Scientist: A phenylalanine sits among the helices of this site, its ring next to a proline. The target is an apple (Malus domestica) protein containing a plant O-methyltransferase dimerisation domain.

Its sequence: MGSTGEAQTTPTQVSDEETNLFAMQLVNAPFLPIVLKAALELDLLEIMAKAGLGTFVSPTDLASQLPTKNPDDPVMLDRMMHLLVSYSILTYSLSMLPDDNVERLYGLGPICKFLT

The starting 84-residue minibinder: SNALIDFLEEQIEITKYAVSLIMESRFKYMKEKEDIIKVLVKFKKLESLIEKMEKALEKYEKNGDKDDFDEFIKLQKEILKELQ

Co-folded model of the target and the binder:
Amino acid sequence: MGSTGEAQTTPTQVSDEETNLFAMQLVNAPFLPIVLKAALELDLLEIMAKAGLGTFVSPTDLASQLPTKNPDDPVMLDRMMHLLVSYSILTYSLSMLPDDNVERLYGLGPICKFLT
Amino acid sequence: SNALIDFLEEQIEITKYAVSLIMESRFKYMKEKEDIIKVLVKFKKLESLIEKMEKALEKYEKNGDKDDFDEFIKLQKEILKELQ
Repeated sequence: MGSTGEAQTTPTQVSDEETNLFAMQLVNAPFLPIVLKAALELDLLEIMAKAGLGTFVSPTDLASQLPTKNPDDPVMLDRMMHLLVSYSILTYSLSMLPDDNVERLYGLGPICKFLT
Repeated sequence: SNALIDFLEEQIEITKYAVSLIMESRFKYMKEKEDIIKVLVKFKKLESLIEKMEKALEKYEKNGDKDDFDEFIKLQKEILKELQ
């Protein structure tokens, strides 16, 4: 009983990033619509549009324009807007604060002309 | 994996906030008492769905049971439907 030799094939070079991105998009399908609905219904994208082309808006400024204010709004808006950046709906830039802290400022991405 | 669980936990927290933004805005702009009651009932239903979604993810993290992951996804879809 001899063993038959089996040639090992090289692993496929199909991109693991493409496969992982697809899996995350399947998991994420319901998250984006909920967050985008909030941004649209609360006029957050309109606030950025009125700030003008090339202007970025802070989470604190967005929070100041909410109909109901909560202490955590700037932190939570930052997390929410950053999710929209990950879908290329928004863009951001970094701003240096007086205490060497950094904050993200948010602006409209290219797709937003179809949303506002 | 641990990275997937961390991502899903972040999505839960963002979802909770997004729901609260929507519902607090709708509540503030209601003019009729009967409409305010309908908004509050919907908000309570959304809070219940979010709590069930949190529990489903906790069970999935502990046990790795696919049925709990499927429940988590189902509850997320129910939240979106309720916001219509």

Colleague: That ring is the target's F31, and the binder meets the site with helices 1 and 3. Every structure and outcome here is computed, with no binding measured.

Scientist: The starting design is our baseline. What do the helix 1 replacements L8K and Y17R do?

Colleague: Predicted binding is far weaker, with no reliable pose. L8 lay against target F31, while Y17 hydrogen-bonded to target D73 and covered M76, L77 and M80. Charged side chains probably suit these greasy surfaces poorly.

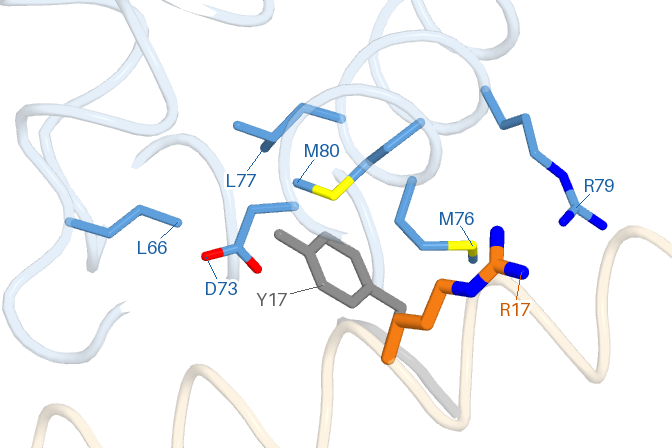
Y17R (old side chain gray, new orange) overlaid on the earlier pose, with target D73, M76, L77 and M80 in blue. Only one of the repeated predictions is pictured each time, with dashes for its possible hydrogen bonds; the discussion ignores those that don't recur across predictions.

Scientist: What about E24R in helix 1, with I79A and L80K in helix 3?

Colleague: That candidate is far inferior by the score. R24 trades a hydrogen bond to target N70 for one to T68 and a salt bridge with D73. But binder positions 79 and 80 both let go of target I34, and the pose shifts. The lost hydrophobic packing may outweigh the polar gains.

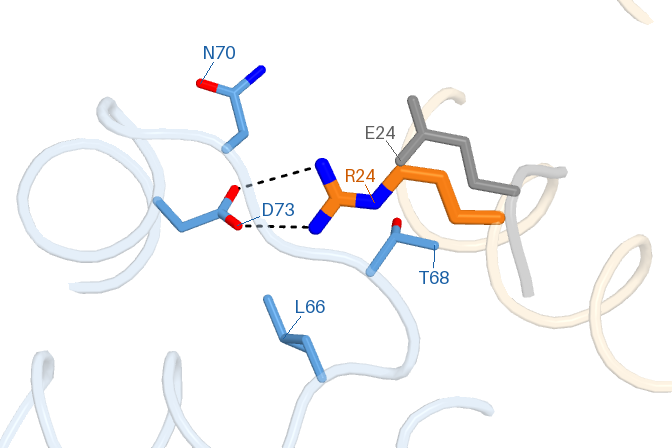
E24R with target T68, N70 and D73.

Scientist: And R26A with I73E?

Colleague: Predicted affinity decreases sharply, and the placement is uncertain. Alanine cannot keep R26's salt bridge with target E41, though it removes a like charge near K37. The binder's I73 only grazed target V27. Either replacement could be responsible.

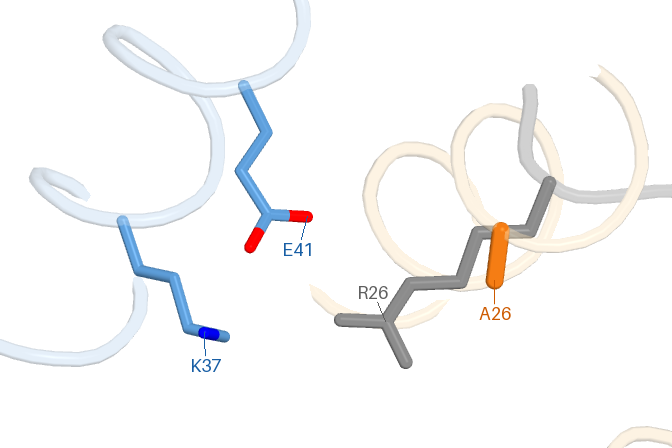
R26A beside target K37 and E41.

Scientist: How does S25F fare with I73Q and L80H?

Colleague: Predicted binding is much weaker. F25 rests on target L42 as serine did, but Q73 makes no lasting contact and H80 gives up target P33 and I34. The pose moves, breaking binder E10's salt bridge with target R79.

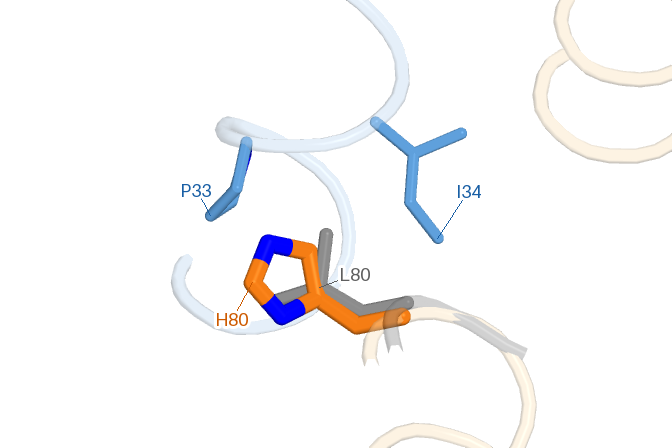
L80H near target P33 and I34.

Scientist: Take Y17D, I22V and R26K, all in helix 1.

Colleague: The candidate is greatly inferior by the score and has no dependable pose. Aspartate replaces the ring with a negative charge near target D73, a plausible cause. However, valine also shortens the side chain facing target K37 and A38, and lysine alters the partner of target E41.

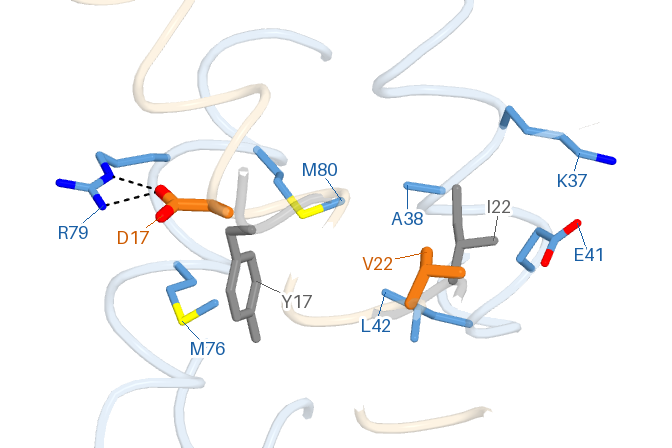
Y17D and I22V with target K37, A38, M76 and M80.

Scientist: What does E10R do alone?

Colleague: Predicted affinity decreases steeply, leaving no trustworthy pose. E10 paired with target R79, so the reversal presumably turns attraction into repulsion.

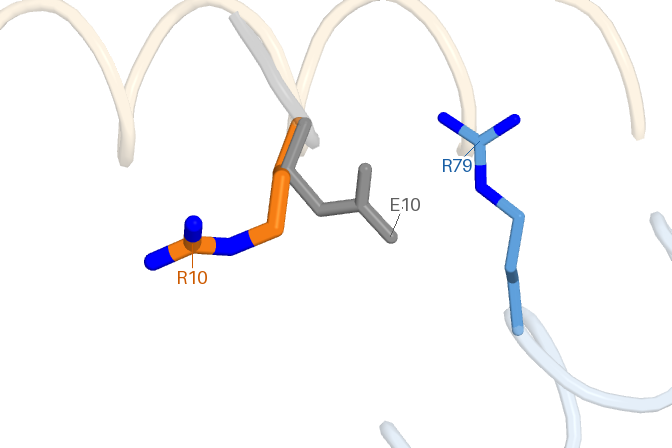
E10R superimposed on the earlier pose, beside target R79.

Scientist: Consider S25A, Q76H and L83M.

Colleague: Predicted binding is weaker, though less drastically. A25 still meets target L42, and H76 keeps P30 and F31. Binder M83 holds target K37 but loses I34, which may explain the drop, despite new packing elsewhere.

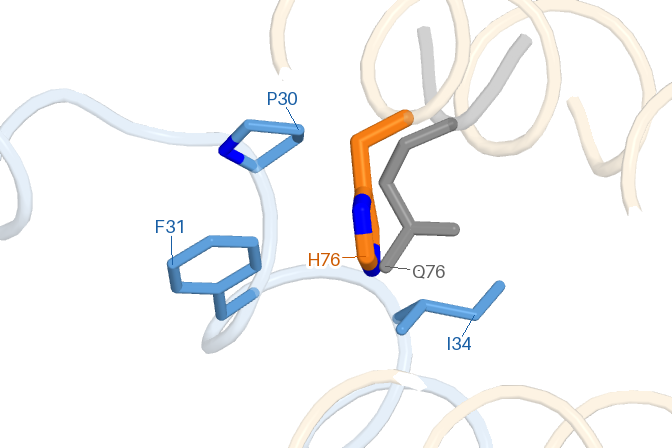
Q76H with target P30, F31 and I34.

Scientist: And F7R, early in helix 1?

Colleague: It is far inferior by the score, with no settled placement. F7 lay on target N28, near M24 and F31. A flexible, charged side chain may be poorly accommodated there.

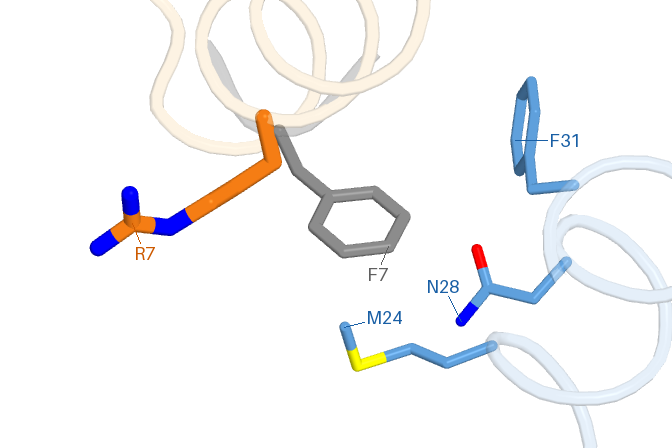
F7R laid onto the earlier pose, with target M24, N28 and F31.

Scientist: Suppose we add aromatics: E10Y, L21W and Q76Y.

Colleague: There is a large decrease in predicted affinity. Binder W21 reaches beyond target L42, L66 and M80 to hydrogen-bond with T68 and D73, and Y76 bonds to the backbone of target P30 and F31. Yet Y10 forfeits the salt bridge, and binder I14 and T15 lose packing. The bulky rings may prop the helix away.

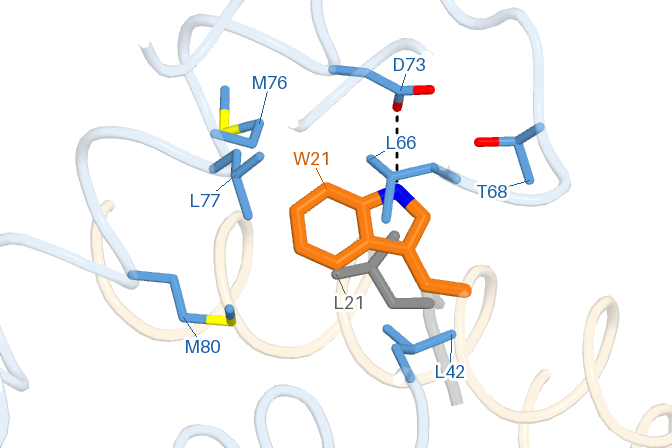
L21W among target L42, L66, T68, D73 and M80.

Scientist: What of F7A, Q11N and E24A?

Colleague: Predicted binding is about the same, so the baseline stays. A7 leaves target N28 and A24 loses the bond to target N70, while N11 hydrogen-bonds to N28 and stays on F31. Gains may offset losses, but the ring at binder position 7 looks dispensable in this combination.

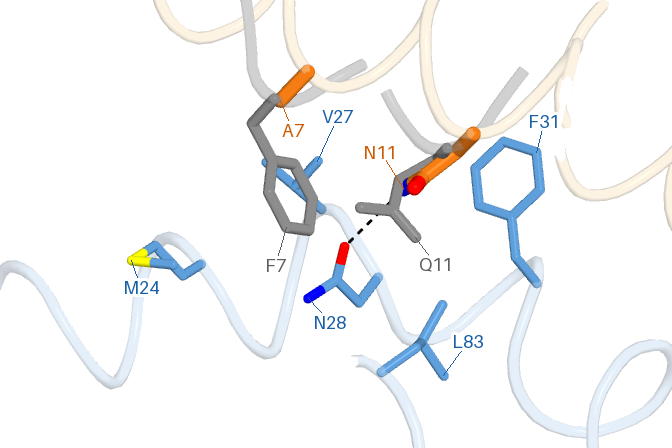
Q11N and F7A near target V27, N28 and F31.

Scientist: How about Q11Y with L83E?

Colleague: The candidate is roughly level by the score and is not kept. Y11 retains target F31, reaches target L83 and hydrogen-bonds to S86. Binder E83 keeps target I34 and forms a salt bridge with K37. The pose shifts, however, costing contacts with target P67 and N70.

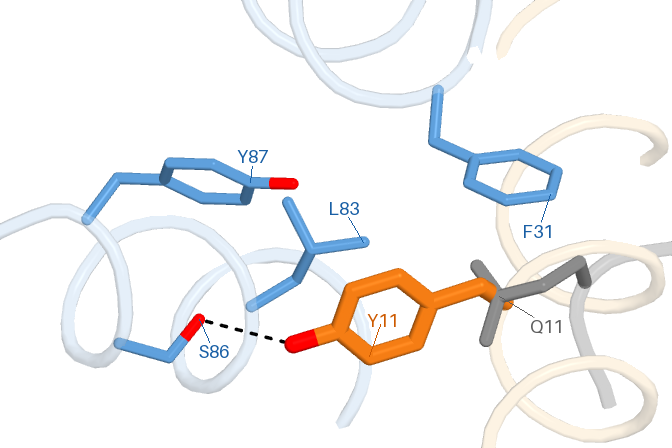
Q11Y with target F31, L83 and S86.

Scientist: What happens with L80K by itself?

Colleague: Predicted affinity decreases greatly. Leucine fitted against target P33 and I34, which lysine hardly reaches. This patch seems to need a hydrophobic partner, consistent with the earlier lysine and histidine candidates.

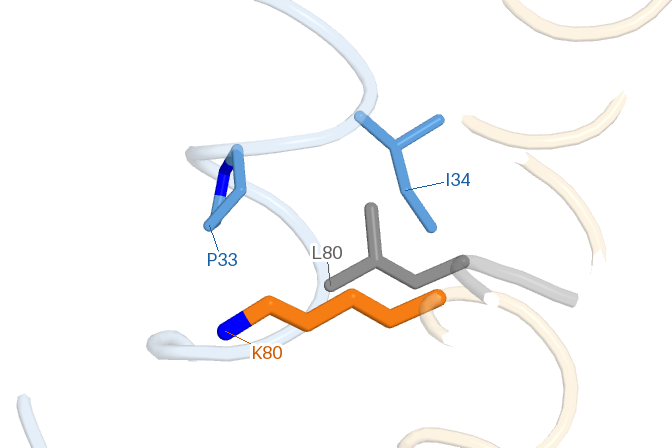
L80K beside target P33 and I34.

Scientist: Then L80F, together with F7H and I22W?

Colleague: Predicted binding is far weaker, and no convincing pose emerges. Phenylalanine and tryptophan may be too large where leucine met target P33 and I34 and isoleucine met K37 and A38. Histidine also changes the ring facing target N28, so the cause is unresolved.

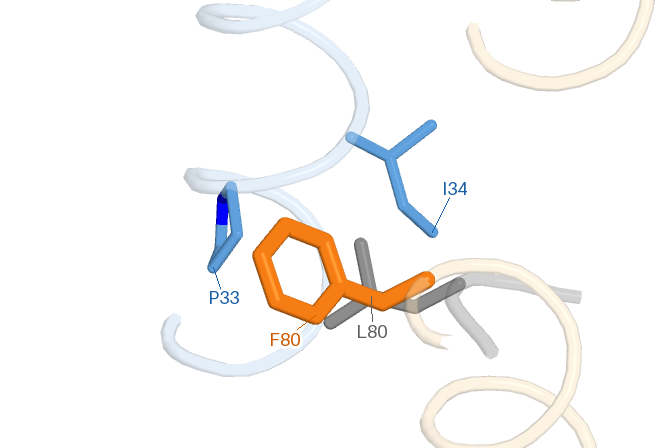
L80F near target P33 and I34.

Scientist: What do Q11N, S25K and K81A give?

Colleague: Predicted affinity increases, making this the baseline. Where serine met only target L42, K25 also touches P67, hydrogen-bonds to the E41 backbone and pairs with D43. N11 stays on target F31, and binder position 81 remains off the interface. Lysine's reach and charge offer a likely explanation, though it is not tested alone.

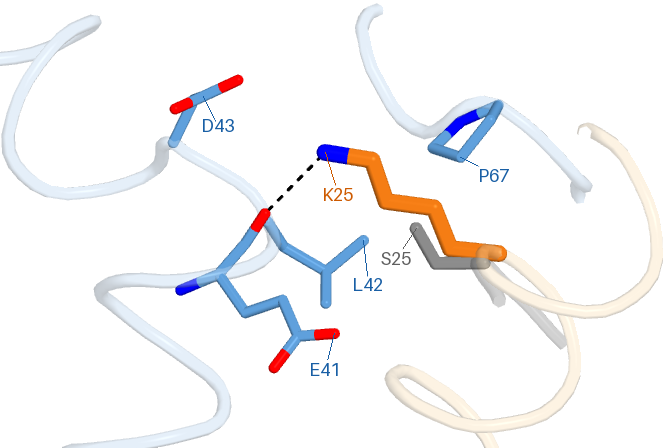
S25K with target E41, L42, D43 and P67.

Scientist: From there, I22K and K28E?

Colleague: That is much inferior by the score, with the pose in doubt. K22 puts a positive charge where isoleucine lay against target K37 and A38. The other replacement reverses the charge of K28, which rested on target P67 and bonded to its backbone. Both could hurt.

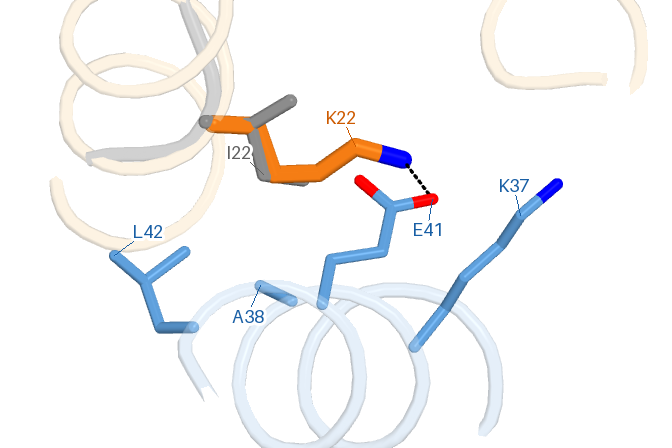
I22K among target K37, A38, E41 and L42.

Scientist: And Q76E alone, in helix 3?

Colleague: Predicted binding is essentially unchanged, and the baseline stands. Glutamate keeps the packing on target P30 and F31 but cannot donate glutamine's hydrogen bond to the F31 backbone. That bond apparently matters little.

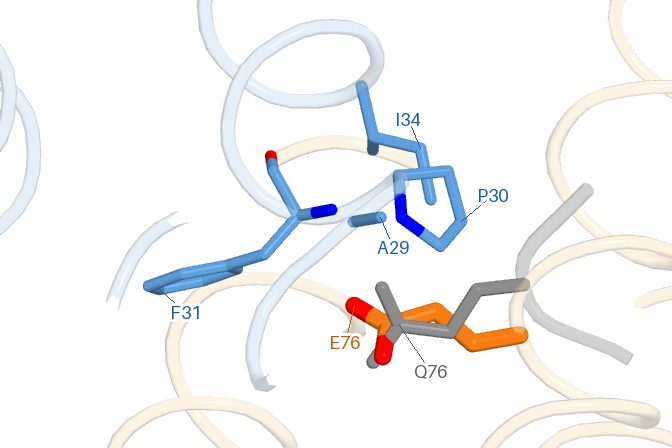
Q76E beside target P30, F31 and I34.

Scientist: What about L21A in helix 1?

Colleague: Predicted binding is stronger, and the replacement carries forward. Alanine keeps target L42 while giving up L66 and M80. Binder F7 and I14 now meet target F31, and E24 bonds to target T68, although helix 3 loses some packing. A small side chain may let helix 1 seat better, which also fits the tryptophan candidate.

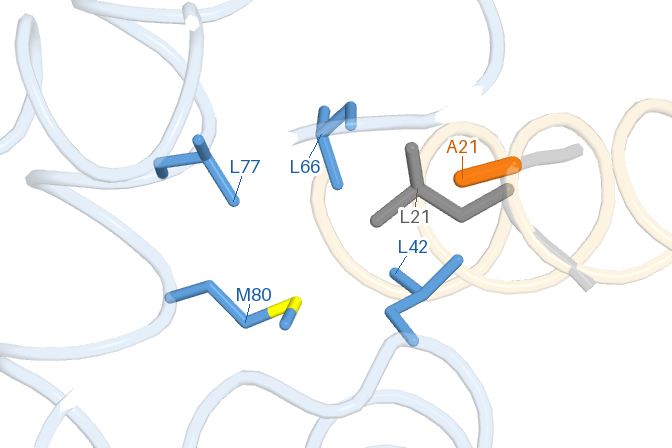
L21A with target L42, L66, L77 and M80.

Scientist: On that baseline, how does L8M do with Q76E?

Colleague: The candidate is superior by the score and becomes the baseline. Like leucine in this pose, M8 only brushes target N28, and E76 keeps glutamine's packing on target P30, F31 and I34. Binder L83 regains target K37, but the contacts hardly explain the gain. Q76E was neutral only on an earlier baseline, so neither replacement can take the credit.

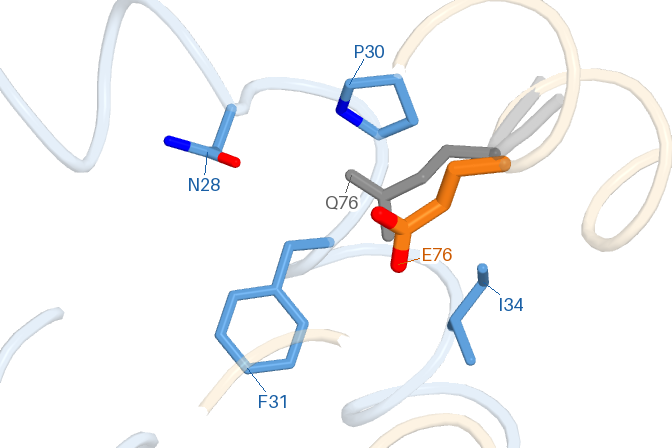
Q76E with target N28, P30, F31 and I34.

Scientist: Which design comes out best overall?

Colleague: That one, carrying L8M, Q11N, L21A, S25K, Q76E and K81A. Its predicted binding is far stronger than the starting design's, and its interface is modelled with confidence.

Its sequence: SNALIDFMEENIEITKYAVSAIMEKRFKYMKEKEDIIKVLVKFKKLESLIEKMEKALEKYEKNGDKDDFDEFIKLEKEILAELQ

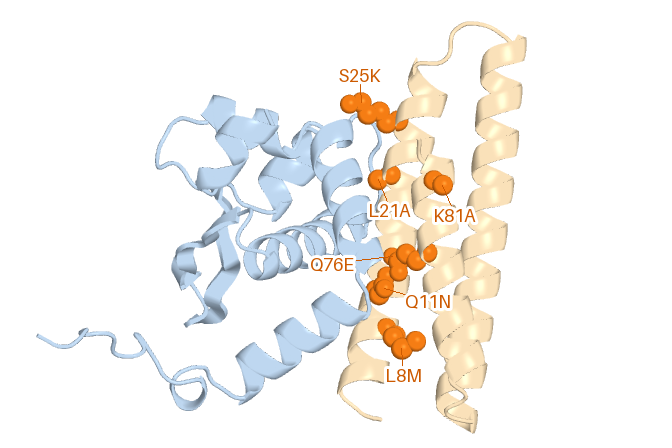
The final complex, with the target pale blue, the binder pale orange and side chains that differ from the start as orange spheres.

Scientist: So what does this target want from a binder?

Colleague: The predictions favor a hydrophobic center with matched charges around it. The clearest single-replacement evidence supports an acid at binder position 10 for target R79, leucine at 80 for target P33 and I34, and a small residue at 21 over target L42.

Evidence from combinations and contacts favors binder Y17 over target M76, L77 and M80, with its hydroxyl bonded to D73, and I22 against target K37 and A38. It also supports binder K25 and R26 for target D43 and E41. Binder F7, N11, I14 and E76 surround target F31, while binder I79 and L83 help cover target I34.

The predictions disfavor positive charge at binder positions 7, 10 and 80 and, less certainly, charge at 17 or bulk at 21 and 22. They do not reward extra contacts that come at the expense of the helices' fit.